Scientist: The target is an HK97 gp10 family phage protein from Pseudomonadota: MPVAVKLKGVEQEFAKKDRELTKFVNTSMRARAFQALGELKRVTPVDTGRARNSWSISKSGSYFRSSLGGVGSISPELLQPPSSLKIESLYVTNGVNYIDKLNAGSSQQAPSRFIESTVLRYFDIEGLVYLEVT

The starting design is an antibody Fv, numbered sequentially along each chain: VH: EVKLVESGGGLVQPGGSLKLSCAASGITFSKFEMSWVRQTPEKRLEWVAYITASGSYTYYPDTVKGRFTISRDNAKNSLYLQMSSLRSEDTAMYYCAREPSVIGYKWQGAVWGAGTTVTVSS VL: DIQMTQSPSSLSASLGGKVTITCKASQDVYETLAWYQHKPGKGPRLLIQYDEFLQPDIPSRFTGSGSGRDYSFSISNLEPEDIAIYYCLQDYSGRTFGGGTQLEIK

A model of the two together, with the target as the first chain:
């Protein structure tokens, strides 16, 4: 089954308190998500390369790719300058129909729950964002 | 008022071991990611270890992976770097660093200690 | 590993002047780039994070800009206290410092 990991962004209450700090937090969230994407590509089991190349980051929880090529892995809306970046939610997704079995440990190349452990490496911090798995 | 104080540096022979400590005060230590960074005699800075606030995840560059271990004791407000199989190229000033963070709607800047010297020489 | 090419390796400028230091990454780092100041006998000091975000208590005469692989750091209204080595740092993938720039005031 395809997977989506939701990274919950800055809440409205926080955004109202400090606009400049909100821009910093959004930029930090994007930076950490890009790091998580890069690491997911590196640790995802390889047979044809489809699973590792099908990771995407976007503002949409329904954007799923299943592709041998890596084109479209970063949504263009996330490439805006830090001063213009707005993120309510950020999604890390993979549309490969067996990605959930890989995450259950079906391959010797990666342990069970490698998706969660990889993402949590970059989001195990207080006061930034919270991980939700949908 | 925030202070990071490194200790445990010294002279050690190649192949030896050394444990660095960093005592934190003036902060809620358990809320911050931490790092060890070194400056070589050539004035190059190198990031050598990183640990999450909970201590659940660590990161090392290939140059020290398998030889260095970062750890923390949040109850004692302390960060550690266990170094083993030391080489002459590990000679450097070692800094304890608090990573910048946002806590309670406030930007908490980075904080660094003054460093402790490690010399690896026969 | 991402390589950071920092230029120049040293520079000299007059009080009240302006200097610019550049860093070029071997691949896109998406503004995940910081600037540090380091003086002898002290720990490094973070000035700017994520290309443009000035740290608390750092004067606004320090600025950063850039995108992709190409980043710049400037100091205006140079003061004697600005004598230091300056480093860029990327932490998009791994963590890699530039080679440093020694600033002198003449």
């Amino acid at each position: 089954m395809p997977v989506a990991v939701k990274l919950k962004g800055v809440e409205q209450e926080f955004a109202k308190k400090d606009r400049e700090l909100t821009k910093f937090v959004n930029t930090s969230m994007r930076a950490r998500a890009f790091q998580a994407l890069g690491e997911l590509k590196r640790v995802t089991p390889v047979d044809t390369g489809r699973a590792r190349n099908s990771w995407s980051i976007s503002k949409s929880g329904s954007y799923f790719r299943s592709s041998l090529g890596g084109v479209g892995s970063i949504s263009p809306e996330l490439l805006q300058p830090p001063s213009s970046l707005k993120i309510e939610s950020l999604y890390v997704t993979n549309g490969v129909n067996y990605i959930d079995k890989l995450n259950a440990g079906s391959s010797q190349q990666a342990p069970s729950r490698f998706i969660e452990s990889t993402v949590l490496r970059y989001f195990d911090i207080e006061g930034l964002v919270y991980l939700e798995v949908t | 008022e925030v202070k990071l104080v490194e200790s445990g540096g010294g002279l050690v022979q190649p192949g030896g071991s050394l444990k660095l400590s960093c005592a934190a005060s003036g902060i809620t230590f358990s809320k911050f990611e931490m790092s060890w960074v070194r400056q070589t005699p050539e004035k190059r800075l190198e990031w050598v270890a990183y640990i999450t606030a909970s201590g659940s995840y660590t990161y090392y560059p290939d140059t020290v992976k398998g030889r260095f271990t970062i750890s923390r004791d949040n109850a004692k407000n302390s960060l550690y770097l266990q170094m083993s199989s030391l080489r002459s190229e590990d000679t450097a000033m070692y800094y304890c660093a608090r990573e910048p963070s946002v806590i309670g709607y406030k930007w908490q800047g980075a904080v660094w200690g003054a460093g402790t010297t490690v010399t690896v020489s026969s | 590993d991402i390589q950071m090419t920092q230029s120049p390796s040293s520079l000299s400028a007059s009080l009240g002047g302006k200097v610019t230091i550049t860093c070029k990454a071997s691949q896109d780092v998406y503004e995940t780039l910081a600037w540090y100041q380091h003086k002898p006998g002290k720990g490094p000091r973070l000035l700017i994070q994520y290309d443009e975000f000035l740290q608390p208590d750092i004067p606004s005469r320090f600025t950063g800009s850039g995108s992709g692989r190409d980043y710049s750091f400037s100091i205006s209204n140079l003061e004697p206290e600005d004598i230091a080595i300056y480093y860029c740092l990327q932490d998009y993938s791994g963590r890699t410092f530039g080679g440093g720039t020694q600033l002198e005031i003449k």

How does it sit?

Colleague: Heavy CDR-H3 and light CDR-L2 meet around the target's helical F24, while light CDR-L1 and CDR-L3 cover target R30 to Q35. Heavy CDR-H1 and CDR-H2 reach the target loop carrying D124. All structures and outcomes here are computed, not measured.

Scientist: Heavy V102 rests against target L21, F24 and V25, and light Y92 against target F34. What is the verdict on heavy V102S + light Y92H?

Colleague: Strongly unfavourable; predicted binding plunges. No reliable pose emerges. Both substitutions add polarity at hydrophobic contacts, a plausible cost, but their effects can't be separated.

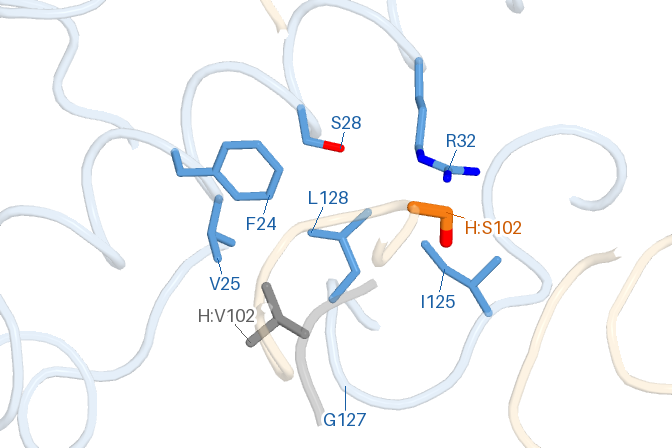
Heavy V102S on the earlier pose near target F24 and V25, with the old side chain gray, the new orange and target residues blue. Throughout, dashed lines are the polar contacts of just the one model drawn; the description keeps to bonds found in a majority of the models.

Scientist: Heavy I103 has no stable contact, heavy W107 touches target L21 and F24, light E31 pairs with target R30, and light S93 grazes target R42. Is heavy I103L + W107F with light E31Y + S93E beneficial?

Colleague: Yes, predicted binding improves, and this becomes the reference. Heavy L103 still lacks a steady partner, and heavy F107 keeps target F24. Light Y31 trades a salt bridge for packing on target R30, F34 and L79, while light E93 gains one with target R42. Either could help, though neither is isolated here.

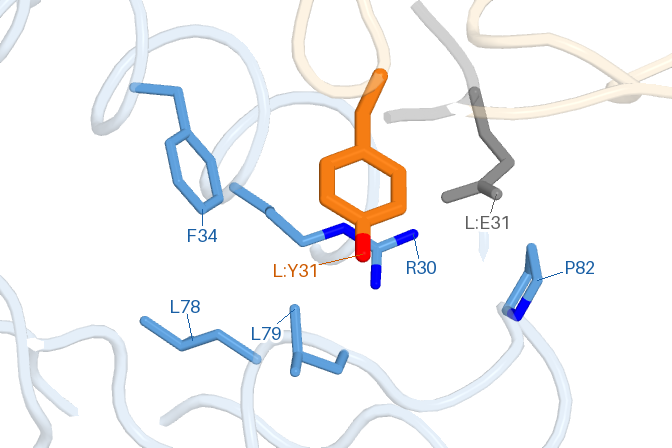
Light E31Y beside target R30, F34 and L79.

Scientist: Light F53 lies against target K23 and F24. With light F53L, gain, loss or no real change?

Colleague: A predicted gain, so it is carried forward. Leucine touches the same residues, leaving the gain unexplained by contacts; perhaps it fits the helix surface more easily than a ring.

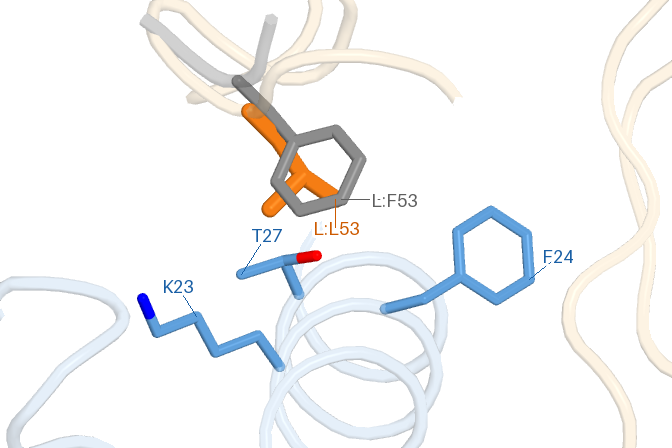
Light F53L beside target K23, F24 and T27.

Scientist: Heavy S56 skims target D124, and heavy V102 now touches target E11, L21 and F24. Light Q49 brushes target F24, and light E52 meets target P82. How would you classify binding with heavy S56N + V102Y and light Q49I + E52Y?

Colleague: Greatly decreased in the prediction, with no trustworthy pose. Tyrosine may be too bulky at heavy 102, but any of these substitutions could be responsible.

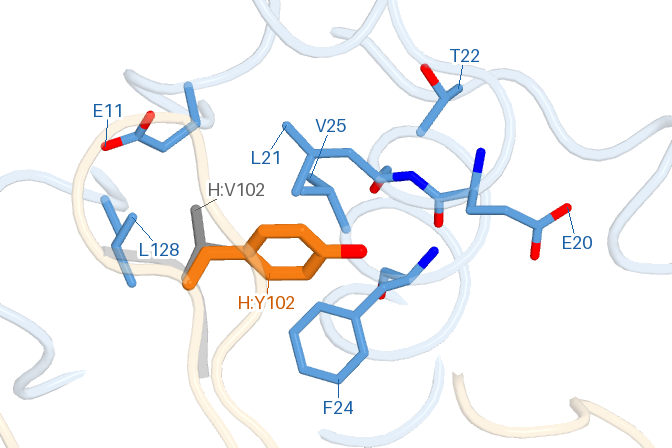
Heavy V102Y on the earlier pose near target E11, L21 and F24.

Scientist: Heavy Y105 leans on target F14. Is heavy Y105G worth keeping?

Colleague: No, modelled binding declines sharply. The backbone at heavy G104 and G105 hydrogen-bonds to target E11, but the aromatic contact is gone, and light T32 and Y92 lose target Q35. The new bonds apparently don't cover those losses.

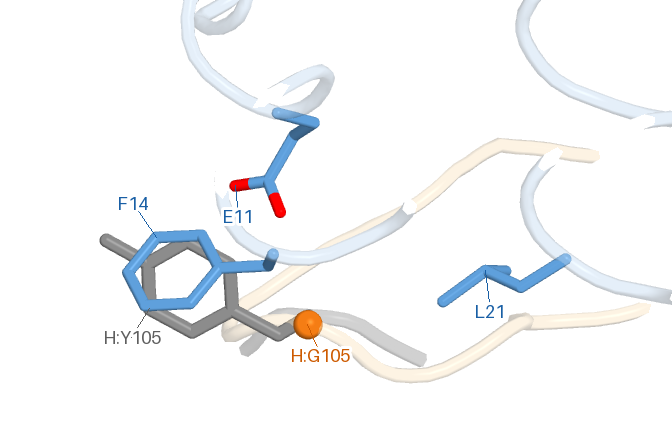
Heavy Y105G beside target E11, F14 and L21.

Scientist: Heavy T52 packs against target D124 and hydrogen-bonds to it. Your verdict on heavy T52S?

Colleague: Neutral; predicted binding is about flat, and the reference stands. Serine retains the hydroxyl and both interactions, so threonine's methyl seems dispensable.

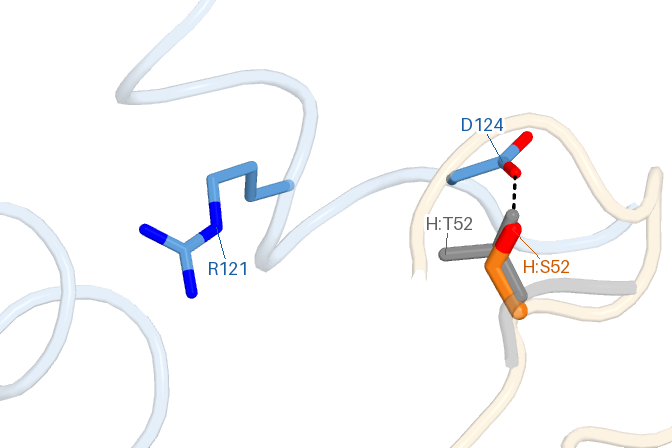
Heavy T52S beside target R121 and D124.

Scientist: The reference has heavy Y105 on target F14, and light D91 bonding through its backbone to target Q35. Is heavy Y105G + light D91W beneficial?

Colleague: Yes, it is predicted to be, and both enter the reference. Light W91 keeps the backbone bond and adds packing on target A31 and Q35. Heavy G105 again bonds to target E11, and heavy K31 and A53 reach target I125. Heavy A53 also gains a backbone bond to target D124, as heavy T52 loses its bond there. Since the glycine alone hurts, tryptophan makes the difference, probably by covering more helix. Whether it needs the glycine is untested.

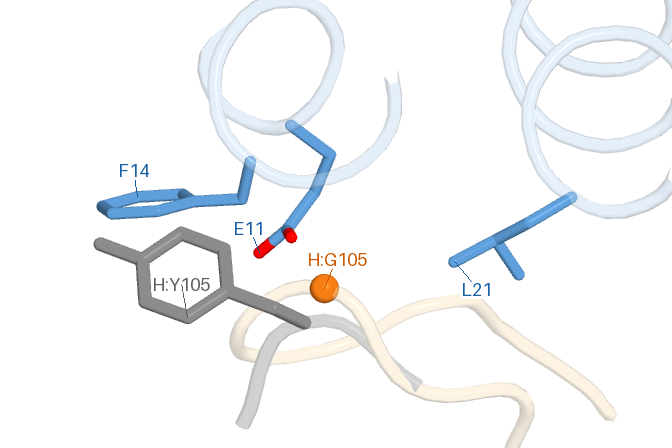
Heavy Y105G beside target E11, F14 and L21.

Scientist: Light Y92 covers target F34 and Q35. Which way does light Y92T move binding?

Colleague: Toward a large predicted loss. Threonine only grazes target A31, the pose shifts, and heavy K31 and A53 leave target I125. The ring's reach probably helps position the whole Fv.

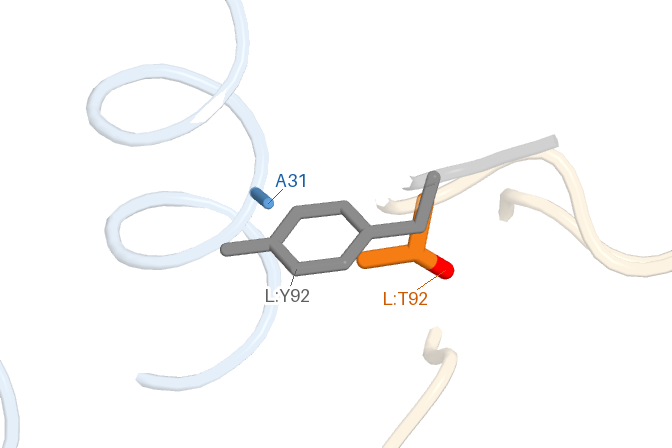
Light Y92T near target A31, with the old binder overlaid on the new pose.

Scientist: Heavy Y57 touches target R121, heavy L103 brushes target E11, and heavy G104 bonds to that glutamate. Light Y50 spans target F24, T27, S28 and A31, hydrogen-bonding to S28. How would you classify heavy Y57T + L103P + G104A with light Y50E?

Colleague: Predicted binding is greatly decreased. The Fv sits differently, with light E50 at target G72 to I74, heavy T57 at target S84, and no steady contact from heavy P103 or A104. Lost aromatic packing and a stiffer CDR-H3 could both contribute.

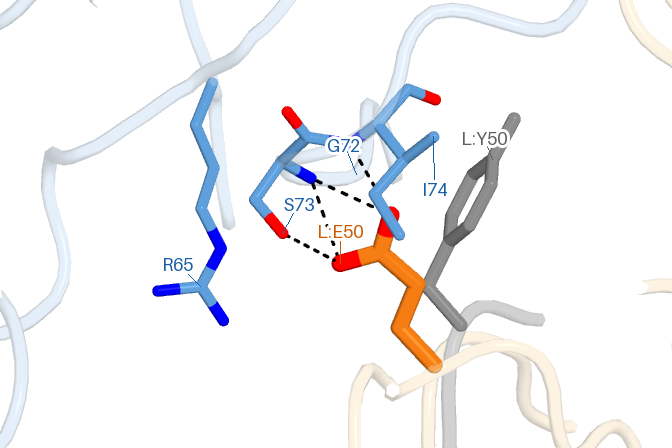
Light Y50E near target G72, S73 and I74, with the old binder overlaid on the new pose.

Scientist: Heavy Y50 grazes target R121, where heavy Y57 packs. Heavy F107 meets target F24, and light Y31 meets target R30 and F34. Is heavy Y50S + Y57W + F107V with light Y31T worth keeping?

Colleague: No, predicted binding falls steeply. Heavy W57 and V107 keep their partners, but heavy S50 has none. Light T31 hydrogen-bonds to target R30 and touches P82, giving up F34. Losing several rings may thin the packing, though no single culprit is clear.

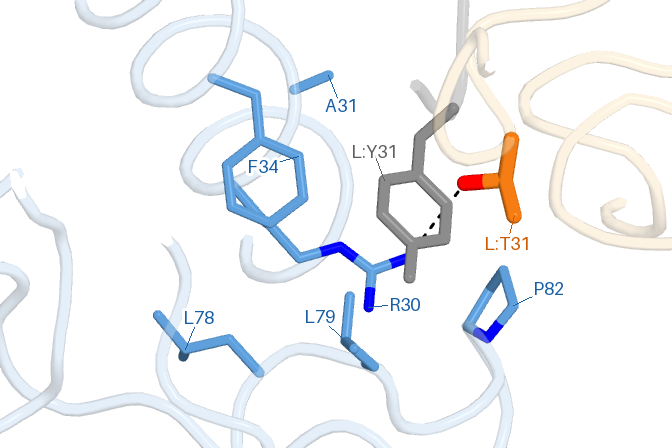
Light Y31T beside target R30, F34 and P82.

Scientist: Heavy E33 forms a salt bridge with target R32, close to the like-charged E126. Heavy T52 touches target D124, heavy G105 bonds to target E11, and light L53 now contacts target K23, F24, T27 and P82. What is the verdict on heavy E33Q + T52L + G105S with light L53F?

Colleague: Very unfavourable in the prediction, and the pose shifts. Heavy L52 touches target R121 and D124, heavy S105 bonds to target E13's backbone, and light F53 misses target P82. Neutral heavy Q33 loses the salt bridge, which may outweigh any relief of repulsion, but the blame can't be assigned.

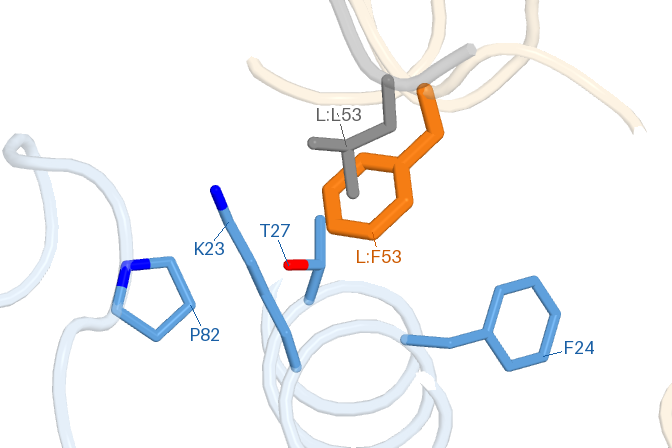
Light L53F beside target K23, F24, T27 and P82.

Scientist: Heavy Y57 rests on target R121, and heavy V102 on target E11, L21 and V25. Is heavy Y57K + V102I beneficial?

Colleague: No, it is predicted to be highly detrimental. Heavy K57 still meets target R121, heavy I102 loses target E11, and heavy K31 and A53 let go of target I125. Lysine beside arginine may repel, or isoleucine may crowd a snug site.

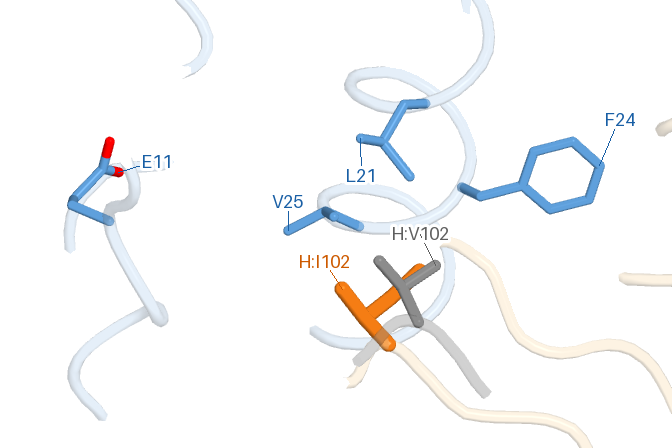
Heavy V102I beside target E11, L21, F24 and V25.

Scientist: Heavy T52 and A53 sit at target D124, with A53 also on target I125. Heavy F107 touches target F24, and light W91 covers target A31 and Q35. Gain, loss or no real change for heavy T52Y + A53R + F107I with light W91L?

Colleague: A large predicted loss. Heavy Y52 meets target R121, heavy R53 forms a salt bridge with target D124, and heavy I107 touches target L21 and F24. But the pose shifts, heavy E33 loses target R32, and light L91 keeps only its backbone bond. The new bridge apparently can't compensate for the disturbed fit.

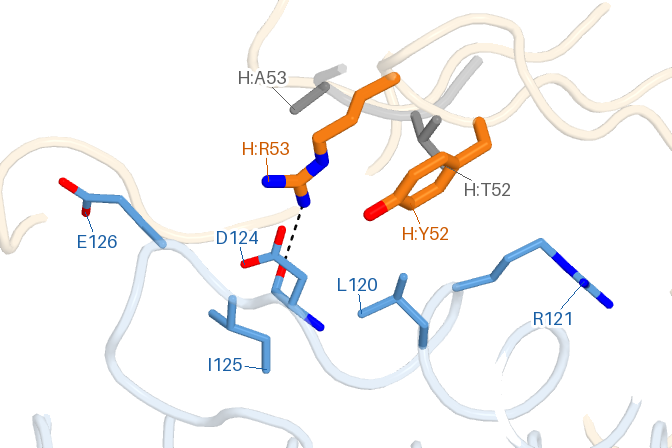
Heavy A53R + T52Y beside target R121, D124 and I125.

Scientist: Light Y31 lies on target R30 and F34. How would you classify the reversion light Y31E?

Colleague: Modelled binding is sharply decreased. The pose shifts, and glutamate touches target P81 without recovering its original bridge to R30. This suggests that broad ring packing suits the site better than a complementary charge.

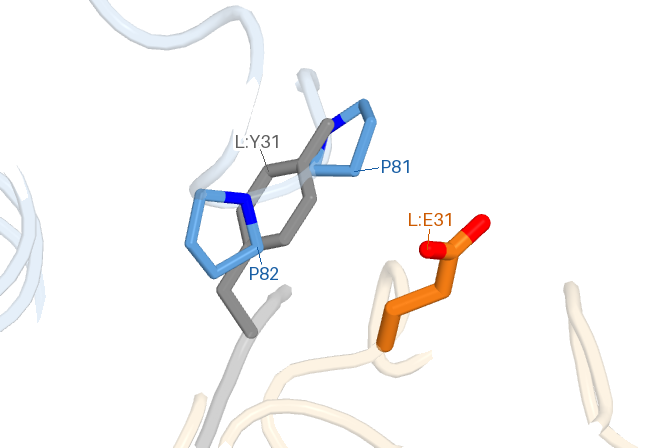
Light Y31E near target P81 and P82, with the old binder overlaid on the new pose.

Scientist: Heavy G105 bonds to target E11. Light T32 skims target A31, light Y50 lies along target F24 to A31, and light Y92 covers target F34 and Q35. Is heavy G105F with light T32D + Y50R + Y92D worth adopting?

Colleague: No, predicted binding collapses, and no dependable pose remains. Charges replacing tyrosines on the helix face are plausibly costly, although nothing is isolated.

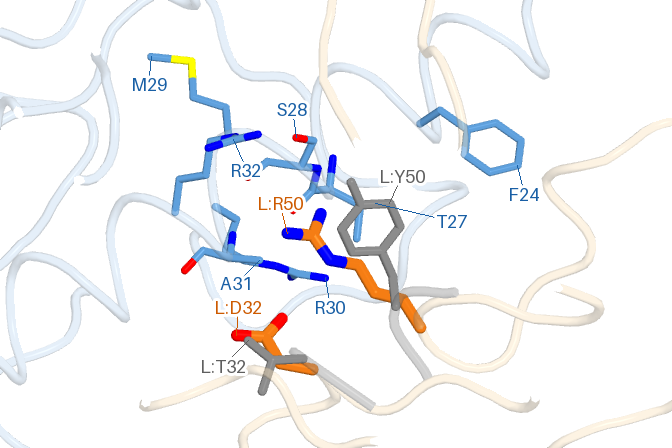
Light Y50R + T32D on the earlier pose near target F24, S28 and A31.

Scientist: Heavy L103 hardly reaches target E11, while light L53 contacts target K23, F24, T27 and P82. Your verdict on heavy L103R + light L53H?

Colleague: Strongly unfavourable for predicted binding. Heavy R103 touches target I125, and light H53 keeps leucine's partners, so the contacts explain little. Placing polar groups against hydrophobic surfaces may be the cost.

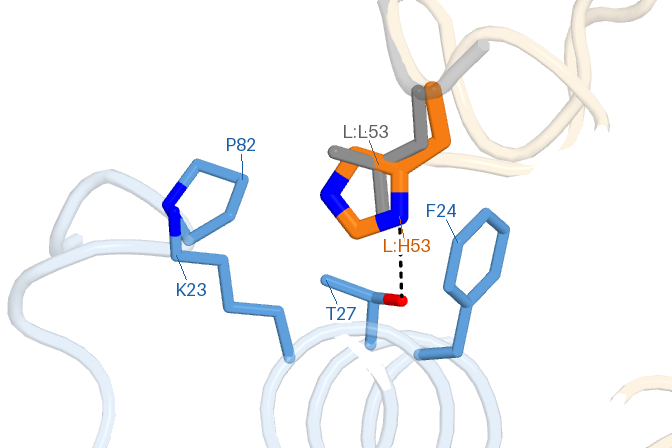
Light L53H beside target K23, F24, T27 and P82.

Scientist: Light Y50 packs along target F24, T27, S28 and A31, with its hydrogen bond to S28. Is light Y50S beneficial?

Colleague: No, the predicted harm is large. Serine only brushes target F24, T27 and P82, the pose shifts, and light Y31 loses target R30. A hydroxyl without the ring seems too short to do tyrosine's job.

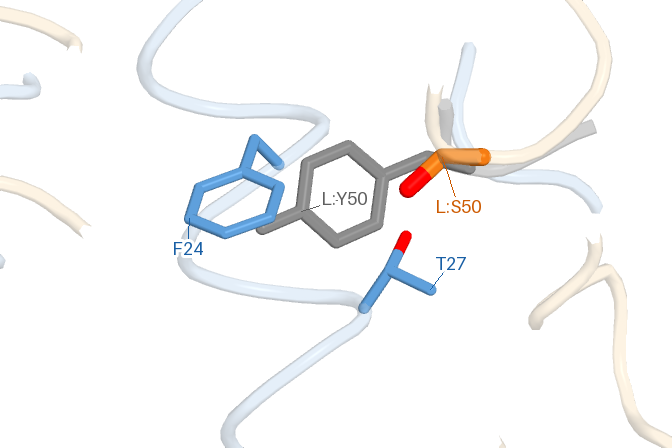
Light Y50S near target F24 and T27, with the old binder overlaid on the new pose.

Scientist: Which design is best overall?

Colleague: The reference carrying heavy I103L + Y105G + W107F and light E31Y + F53L + D91W + S93E. It has a confidently modelled interface and far better predicted binding than the start: VH: EVKLVESGGGLVQPGGSLKLSCAASGITFSKFEMSWVRQTPEKRLEWVAYITASGSYTYYPDTVKGRFTISRDNAKNSLYLQMSSLRSEDTAMYYCAREPSVLGGKFQGAVWGAGTTVTVSS VL: DIQMTQSPSSLSASLGGKVTITCKASQDVYYTLAWYQHKPGKGPRLLIQYDELLQPDIPSRFTGSGSGRDYSFSISNLEPEDIAIYYCLQWYEGRTFGGGTQLEIK

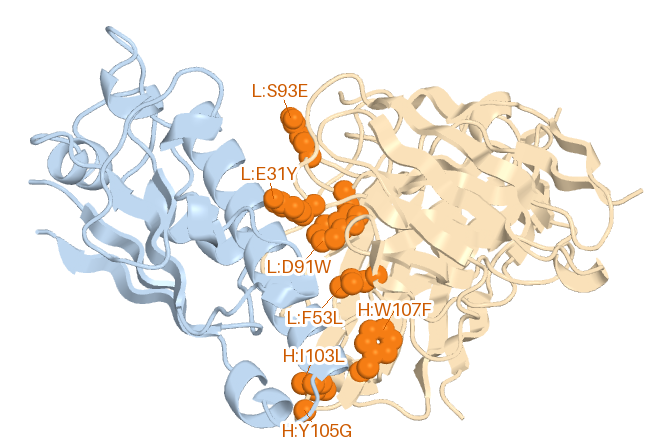
The final complex, with the target pale blue, the binder pale orange and side chains that differ from the start as orange spheres.

Scientist: So what does this target want from a binder?

Colleague: The predictions favor aromatic coverage of the target helix from F24 to Q35: tyrosines at light 31, 50 and 92, tryptophan at light 91, and leucine alongside at light 53. Glycine at heavy 105 succeeds only together with that tryptophan. Threonine or serine suits heavy 52, beside target D124.

With less certainty, since they change only in combinations, they favor valine at heavy 102, aromatics at heavy 57 and 107, and glutamates at heavy 33 and light 93 facing target R32 and R42. They argue against shrinking or charging the light-chain tyrosines on that helix, and against trading broad packing for an extra hydrogen bond or salt bridge.